Student: The target is a helix-turn-helix protein from Streptosporangiaceae, possibly just one domain of it, with this sequence: MNVILRLRREQLDKYRTIAGVTTEQQLADRMGFHQGTMNKVLNGRHAPSARFIGALLQAFNGVPFDDLWEIVVQDASADVNAVANGAA

The starting minibinder is: SDDPGVWTLEELEDLIRLAISYMRNSGAGEDEADELENLVKELASSEKNREEIMRKIARILKKLSKKFSEKGDRFKVLLELIKIIIKILEVILQ

Computed backbone of the complex, before any changes:
Amino acid sequence: MNVILRLRREQLDKYRTIAGVTTEQQLADRMGFHQGTMNKVLNGRHAPSARFIGALLQAFNGVPFDDLWEIVVQDASADVNAVANGAA
Amino acid sequence: SDDPGVWTLEELEDLIRLAISYMRNSGAGEDEADELENLVKELASSEKNREEIMRKIARILKKLSKKFSEKGDRFKVLLELIKIIIKILEVILQ
């Protein structure tokens, strides 16, 4: 199973501005995560955990997931376009 | 090669378990929570039937999504979590 969750950074920044959570440290504090973990998830270096997703929903009172995240299938078991994918 | 942001089956299982926890903490959908817990355990232990198990989970979650959308904003966070899980399952199953 190869699912990628890609953050819509522009949308998250909008909701952060409305809520007055303008630094990553403030967001990390509100969500109960270390700033380093927050940075890695927001920059796409780590996938969001279930706990991260739950905390985000609670921090912004159930903002619709589709507003903040795109869900993409990276690979089927027989992905014939794997040449480009394998270069990563 | 290393693909950042790739989600695992274990993360999907954890997300479903989070929804189960919200349901039990709110006293809503406890029979469905028991069903989902059994299916998640089965999903974690079965390589051959994963697609069928996921379809069963999706059917239960779609029923719950409709039920909770009719109950107002009290369940807004739970409803959105259920919608996330349904969307992920639909992507995997298509």
């Amino acid at each position: 199973m190869n699912v990628i969750l890609r953050l819509r950074r522009e949308q998250l920044d909008k909701y952060r501005t409305i809520a007055g959570v303008t630094t990553e440290q403030q967001l990390a504090d509100r969500m109960g995560f270390h700033q380093g973990t927050m940075n890695k998830v927001l920059n796409g270096r780590h996938a969001p955990s279930a706990r991260f997703i739950g905390a985000l929903l609670q921090a912004f009172n159930g903002v619709p997931f589709d507003d903040l995240w795109e869900i993409v299938v990276q690979d089927a078991s027989a992905d014939v376009n794997a040449v480009a994918n394998g270069a990563a | 090669s290393d693909d950042p942001g790739v989600w695992t089956l274990e993360e999907l299982e954890d997300l479903i378990r989070l929804a189960i926890s919200y349901m039990r903490n709110s006293g809503a959908g406890e029979d469905e929570a028991d069903e989902l817990e059994n299916l998640v355990k089965e999903l974690a232990s079965s390589e051959k039937n994963r697609e069928e198990i996921m379809r069963k989970i999706a059917r239960i979650l779609k029923k719950l999504s409709k039920k909770f959308s009719e109950k107002g904003d009290r369940f807004k966070v739970l409803l959105e979590l259920i919608k996330i899980i349904i969307k992920i399952l639909e992507v995997i199953l298509q």

Where do they meet?

Tutor: The binder's N-terminal loop lies along the target strand containing Val3 and Leu5. Its first and fourth helices face a largely hydrophobic surface that includes target Ala50, Ile53, Leu57 and Phe65. All structures and outcomes here are computed predictions, untested by experiment.

Student: Were the binder to carry leucine 89 to isoleucine, how would it fare against the starting parent sequence?

Tutor: Likely on par, so the parent sequence stays. Neither side chain at this fourth-helix position keeps contact with the target.

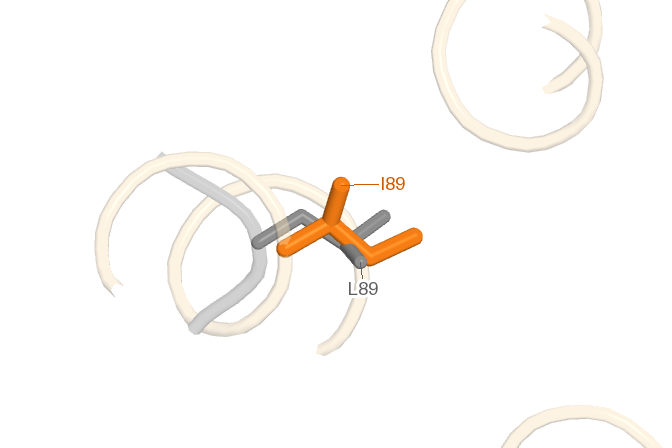
Leucine 89 to isoleucine, with old side chains gray, new ones orange and target residues blue throughout, though none is near enough to draw here. Throughout, dashed lines are the polar contacts of just the one model drawn; a bond that most other predictions lack is treated as absent in the text.

Student: What consequence do leucine 12 to tyrosine and lysine 87 to leucine have together?

Tutor: Predicted binding becomes weaker. Tyr12, in the first helix, loses leucine's contact with target Met1, while Leu87, in the fourth, still meets target Ile71. Binder Leu15 and Ile84 also lose hydrophobic contacts. Either substitution could be responsible.

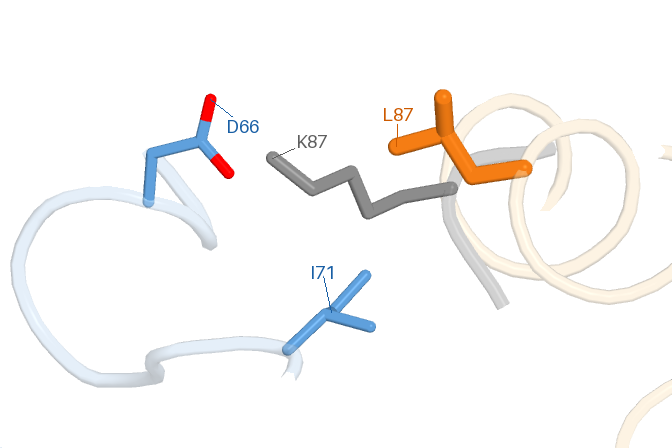
Lysine 87 to leucine, with target Asp66 and Ile71.

Student: What does glutamate 80 to aspartate do to affinity?

Tutor: It is predicted to lower it. Glu80, in the fourth helix, reaches target loop residues Gly62 and Pro64, whereas aspartate touches only target Leu57. The charge is unchanged, so the shorter reach probably matters.

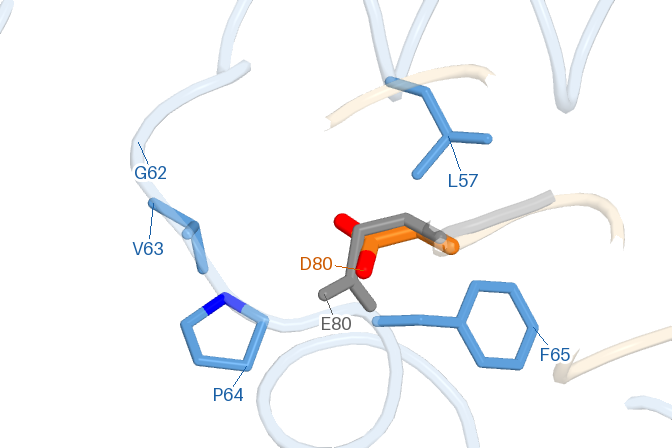
Glutamate 80 to aspartate, with target Leu57 and Gly62 through Phe65.

Student: How would the binder fare with threonine 8 to valine?

Tutor: Likely level with the parent sequence, which stays. This loop threonine grazes target Met1. Valine rests against target Val3 and Ile4, but binder Trp7 loses its backbone hydrogen bond to Val3, perhaps cancelling the gain.

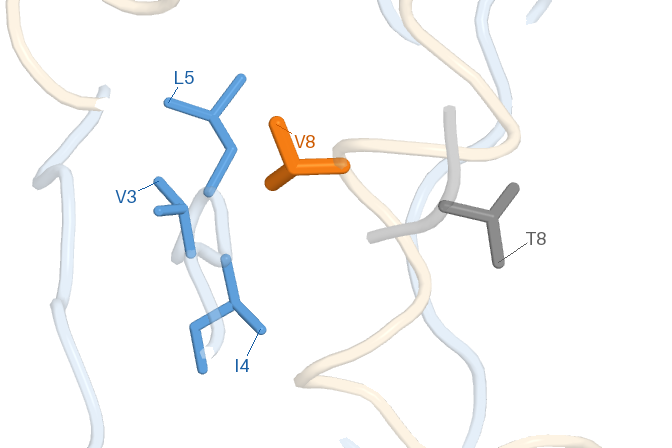
Threonine 8 to valine, the old binder laid onto the new pose, with target Val3, Ile4 and Leu5.

Student: What follows from leucine 15 to arginine?

Tutor: Predicted binding becomes far weaker. Leu15, in the first helix, nestles against target Ala50 and Ile53. The arginine variant cannot be placed reliably, so its contacts are unknown, but a long, charged side chain plausibly fits that nonpolar patch poorly.

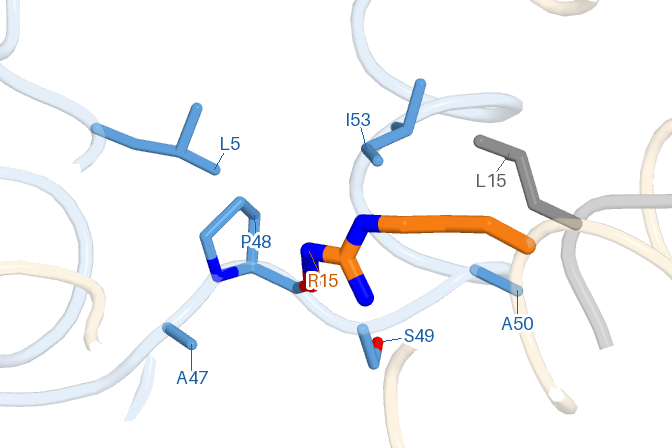
Leucine 15 to arginine, with target Leu5, Ala47 through Ala50, and Ile53.

Student: What does glutamate 80 to isoleucine do to affinity?

Tutor: It lowers predicted affinity sharply. Like aspartate, isoleucine trades target Gly62 and Pro64 for Leu57. Hydrophobicity apparently cannot replace glutamate's reach and polar tip.

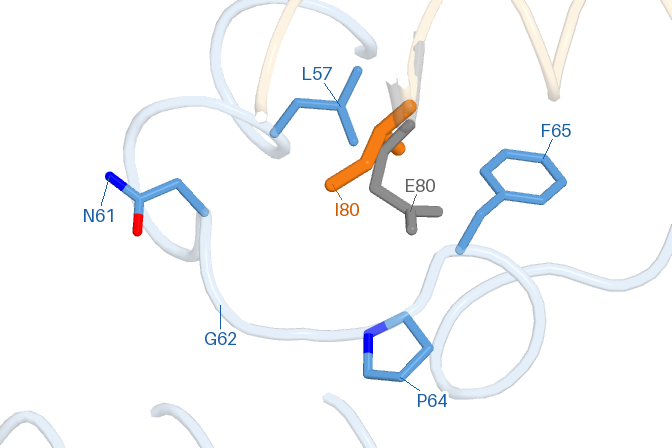
Glutamate 80 to isoleucine, with target Leu57, Asn61, Gly62, Pro64 and Phe65.

Student: Were the binder to carry lysine 76 to glycine, how would it fare?

Tutor: Likely better, and this becomes the parent sequence. The fourth-helix lysine touches target Gly62, while glycine touches nothing. Binder Glu80 shifts from Gly62 toward target Leu57, and binder Val6 gains target Ile4. Removing the side chain may let its neighbors settle, though the contacts leave the cause unclear.

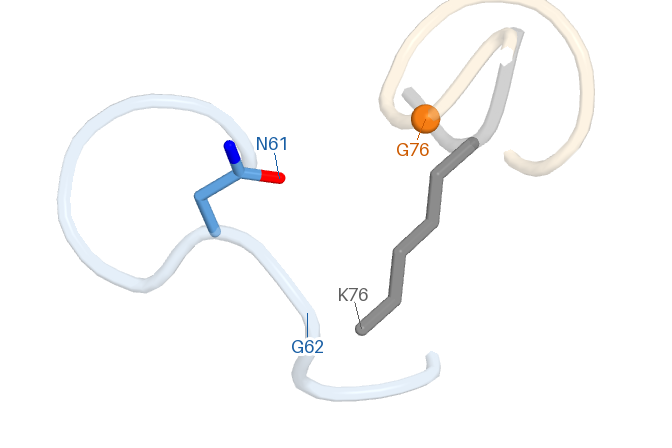
Lysine 76 to glycine, with target Asn61 and Gly62.

Student: What consequence does proline 4 to tyrosine have?

Tutor: Essentially none for predicted binding, so proline stays. It leans on target Arg45 from the binder's loop, whereas tyrosine only brushes target Ile4 and Gly44. The larger ring seems to find no snug home.

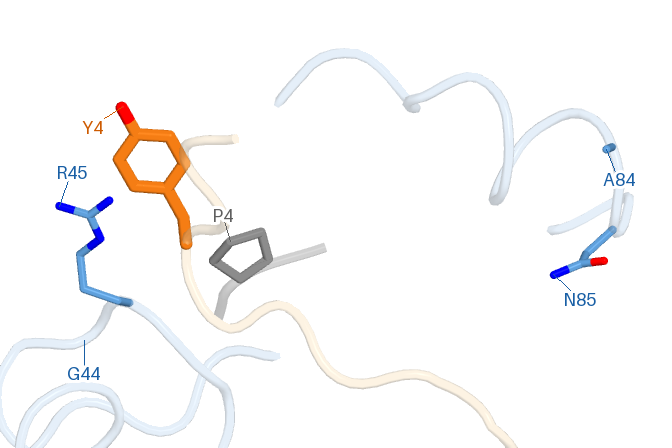
Proline 4 to tyrosine, with target Gly44, Arg45, Ala84 and Asn85.

Student: What do leucine 81 to valine and lysine 87 to tyrosine together do to affinity?

Tutor: They lower it in the prediction. In the fourth helix, Val81 scarcely reaches target Leu57, which leucine contacts well. Tyr87 keeps target Ile71 but loses the salt bridge lysine makes to target Asp66 in this parent sequence. Either loss could matter.

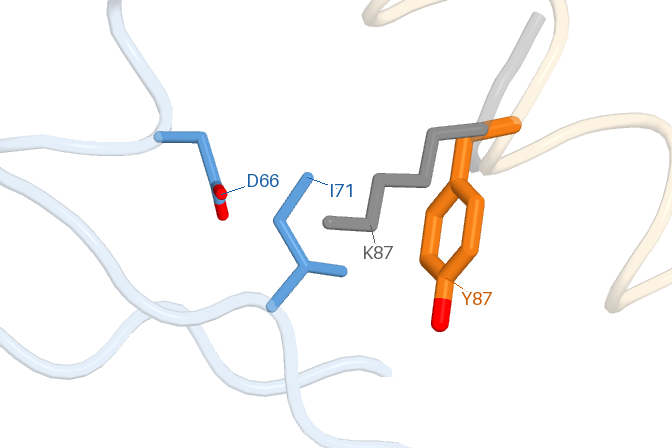
Lysine 87 to tyrosine, with target Asp66 and Ile71.

Student: How would glutamate 80 to aspartate fare now that Gly76 is present?

Tutor: Likely far worse than the parent sequence. Glu80 now touches target Leu57 and Pro64 and hydrogen bonds to the backbone of target Phe65. Aspartate keeps only Leu57, presumably because its carboxylate falls one carbon short.

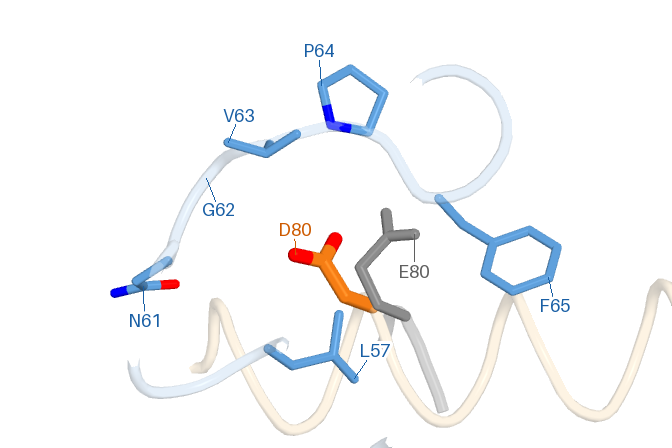
Glutamate 80 to aspartate, with target Leu57 and Asn61 through Phe65.

Student: What consequence does leucine 18 to lysine have?

Tutor: Modelled binding becomes weaker. Leu18, in the first helix, only skims target Ala50 and Gly54, and lysine actually meets Ala50 more fully. The contacts don't explain the loss, though a charge beside a nonpolar surface may be costly.

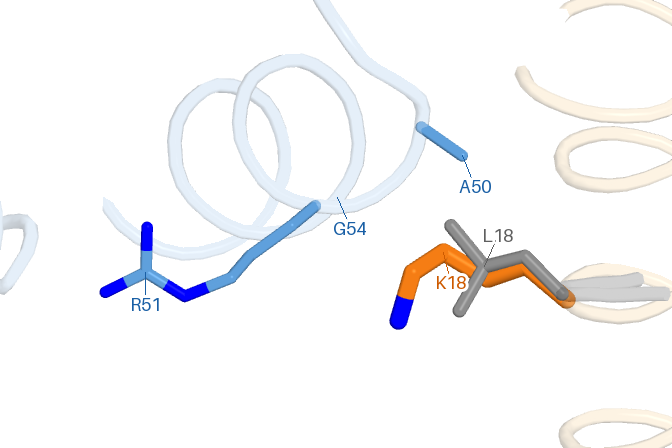
Leucine 18 to lysine, with target Ala50, Arg51 and Gly54.

Student: What does valine 77 to phenylalanine do to affinity?

Tutor: It lowers predicted affinity greatly. Val77, in the fourth helix, sits against target Leu57 and Gln58. Phenylalanine adds target Gly54, but binder Glu80 and Leu81 both lose Leu57, suggesting that the ring wedges the helices apart.

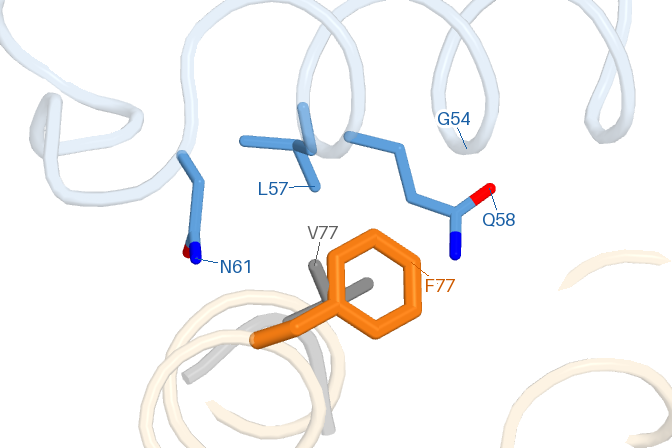
Valine 77 to phenylalanine, with target Gly54, Leu57, Gln58 and Asn61.

Student: Were the binder to carry tryptophan 7 to isoleucine, how would it fare?

Tutor: Likely better, making this the parent sequence. Isoleucine keeps the loop's backbone hydrogen bond to target Val3 and its contacts with Val3 and Leu5, giving up target Ile53 and a hydrogen bond to the Pro48 backbone. Binder Gly5 gains a backbone hydrogen bond with target Leu5, so the smaller, branched residue may help the loop pair with the strand.

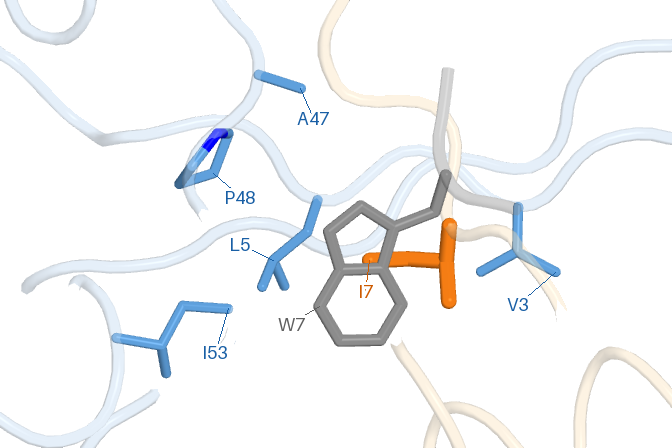
Tryptophan 7 to isoleucine, with target Val3, Leu5, Ala47, Pro48 and Ile53.

Student: What follows from isoleucine 84 to alanine?

Tutor: Predicted binding becomes weaker. Both residues touch target Phe65 from the fourth helix, but with alanine, binder Leu81 loses target Leu57 and binder Lys83 loses Phe65. Isoleucine's bulk probably supports that whole cluster.

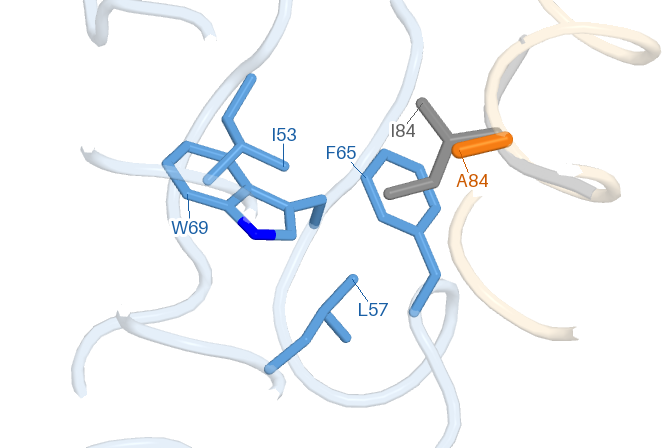
Isoleucine 84 to alanine, with target Ile53, Leu57, Phe65 and Trp69.

Student: What does tyrosine 22 to glutamate do to affinity?

Tutor: It is expected to lower it. Both hydrogen bond to target Gln58 from the first helix, yet with glutamate, binder Ile7 loses target Val3 and binder Leu81 loses target Leu57. The ring may provide support beyond that bond.

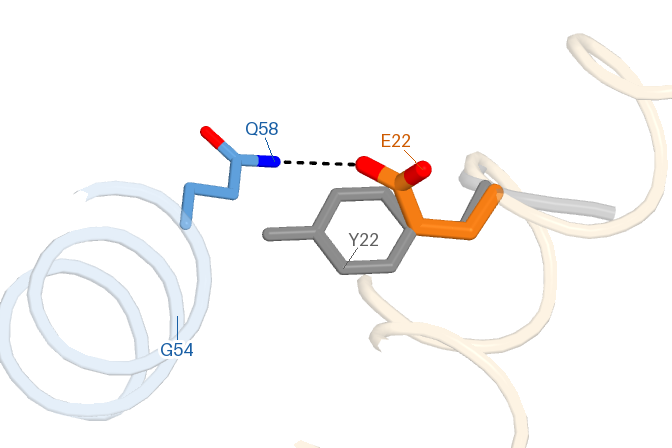
Tyrosine 22 to glutamate, with target Gly54 and Gln58.

Student: How would the binder fare with glycine 5 to tryptophan and valine 91 to threonine?

Tutor: Likely better, and both enter the parent sequence. Trp5 keeps glycine's backbone bond to target Leu5 while spreading across target Leu5, Arg6, Leu7, Gly44 and Pro48. Thr91, in the fourth helix, keeps target Val3 but loses Val73. The broad ring is a plausible explanation, but neither substitution is tested alone.

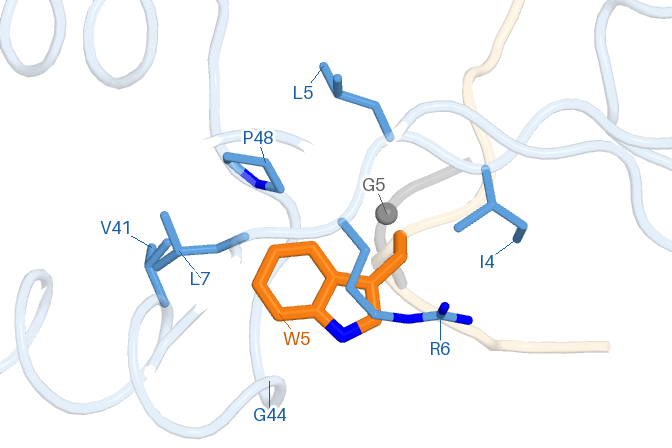
Glycine 5 to tryptophan, with target Ile4 through Leu7, Val41, Gly44 and Pro48.

Student: What consequence does alanine 58 to leucine have?

Tutor: Predicted binding is about unchanged, so alanine stays. This third-helix position lies away from the interface with either residue.

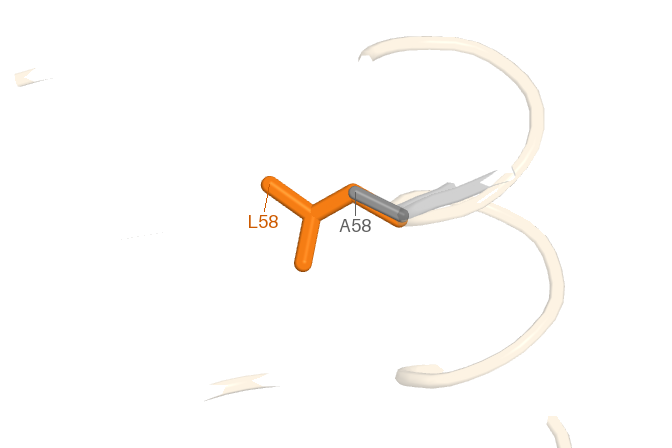
Alanine 58 to leucine, with no target residue near enough to draw.

Student: What does glutamate 51 to arginine do to affinity?

Tutor: Nothing meaningful in the prediction, and glutamate stays. Neither residue, also in the third helix, holds a target contact, which may be why reversing the charge matters little.

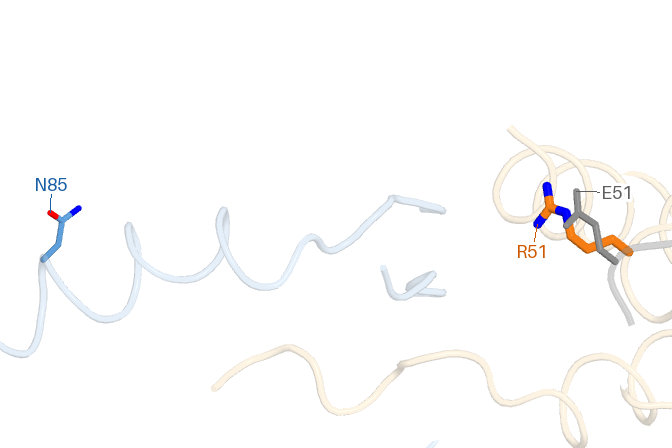
Glutamate 51 to arginine, with target Asn85.

Student: Were the binder to carry leucine 15 to tyrosine, how would it fare?

Tutor: Likely far worse. Tyrosine keeps target Ala50 and Ile53, adding Leu5 and a hydrogen bond to the Pro48 backbone. However, binder Pro4 loses target Ala47 and binder Ile84 loses target Leu57. As with arginine, a larger, more polar residue may disturb the surrounding fit.

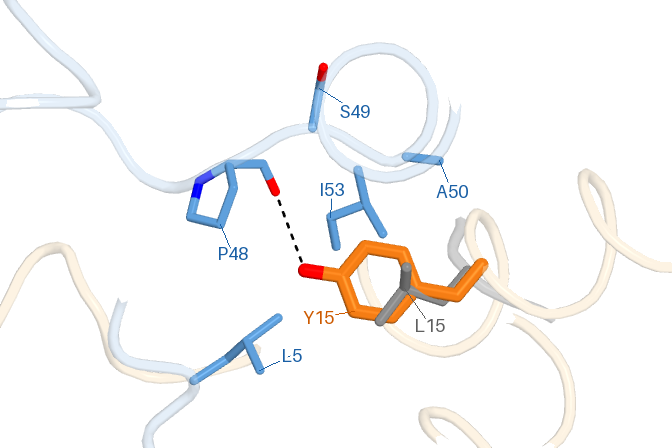
Leucine 15 to tyrosine, with target Leu5, Pro48, Ser49, Ala50 and Ile53.

Student: Which design comes out best overall?

Tutor: The one carrying glycine 5 to tryptophan, tryptophan 7 to isoleucine, lysine 76 to glycine and valine 91 to threonine. It is predicted to bind far better than the start, with a confidently modelled interface: SDDPWVITLEELEDLIRLAISYMRNSGAGEDEADELENLVKELASSEKNREEIMRKIARILKKLSKKFSEKGDRFGVLLELIKIIIKILETILQ

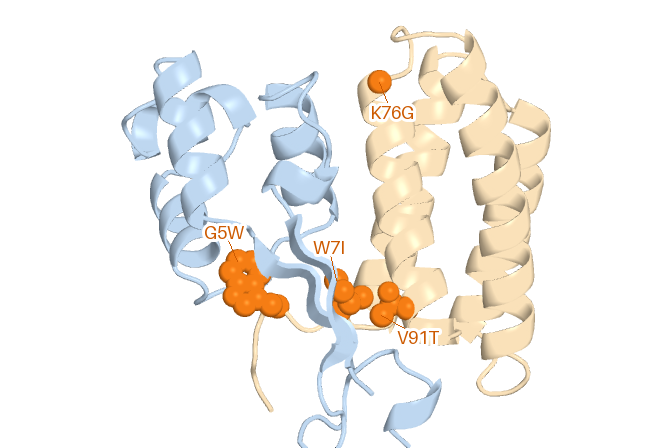
The final complex, target pale blue and binder pale orange, with side chains that differ from the start as orange spheres.

Student: So what does this target want from a binder?

Tutor: The predictions favor a loop that pairs its backbone with target Val3 and Leu5, with isoleucine at binder position 7 and, less certainly, tryptophan at 5. They favor fitted aliphatic side chains on the helices: binder Leu15 against target Ala50 and Ile53, and binder Val77, Leu81 and Ile84 around target Leu57 and Phe65. Binder position 80 suits glutamate, long enough to reach the Phe65 backbone, while 76 does better as glycine than lysine. Keeping binder Tyr22 is favored, and keeping Lys87 seems prudent.

They disfavor larger residues at binder positions 15 and 77, shorter ones at 80 and 84, lysine at 18 and glutamate at 22, even where the new side chain makes more contacts.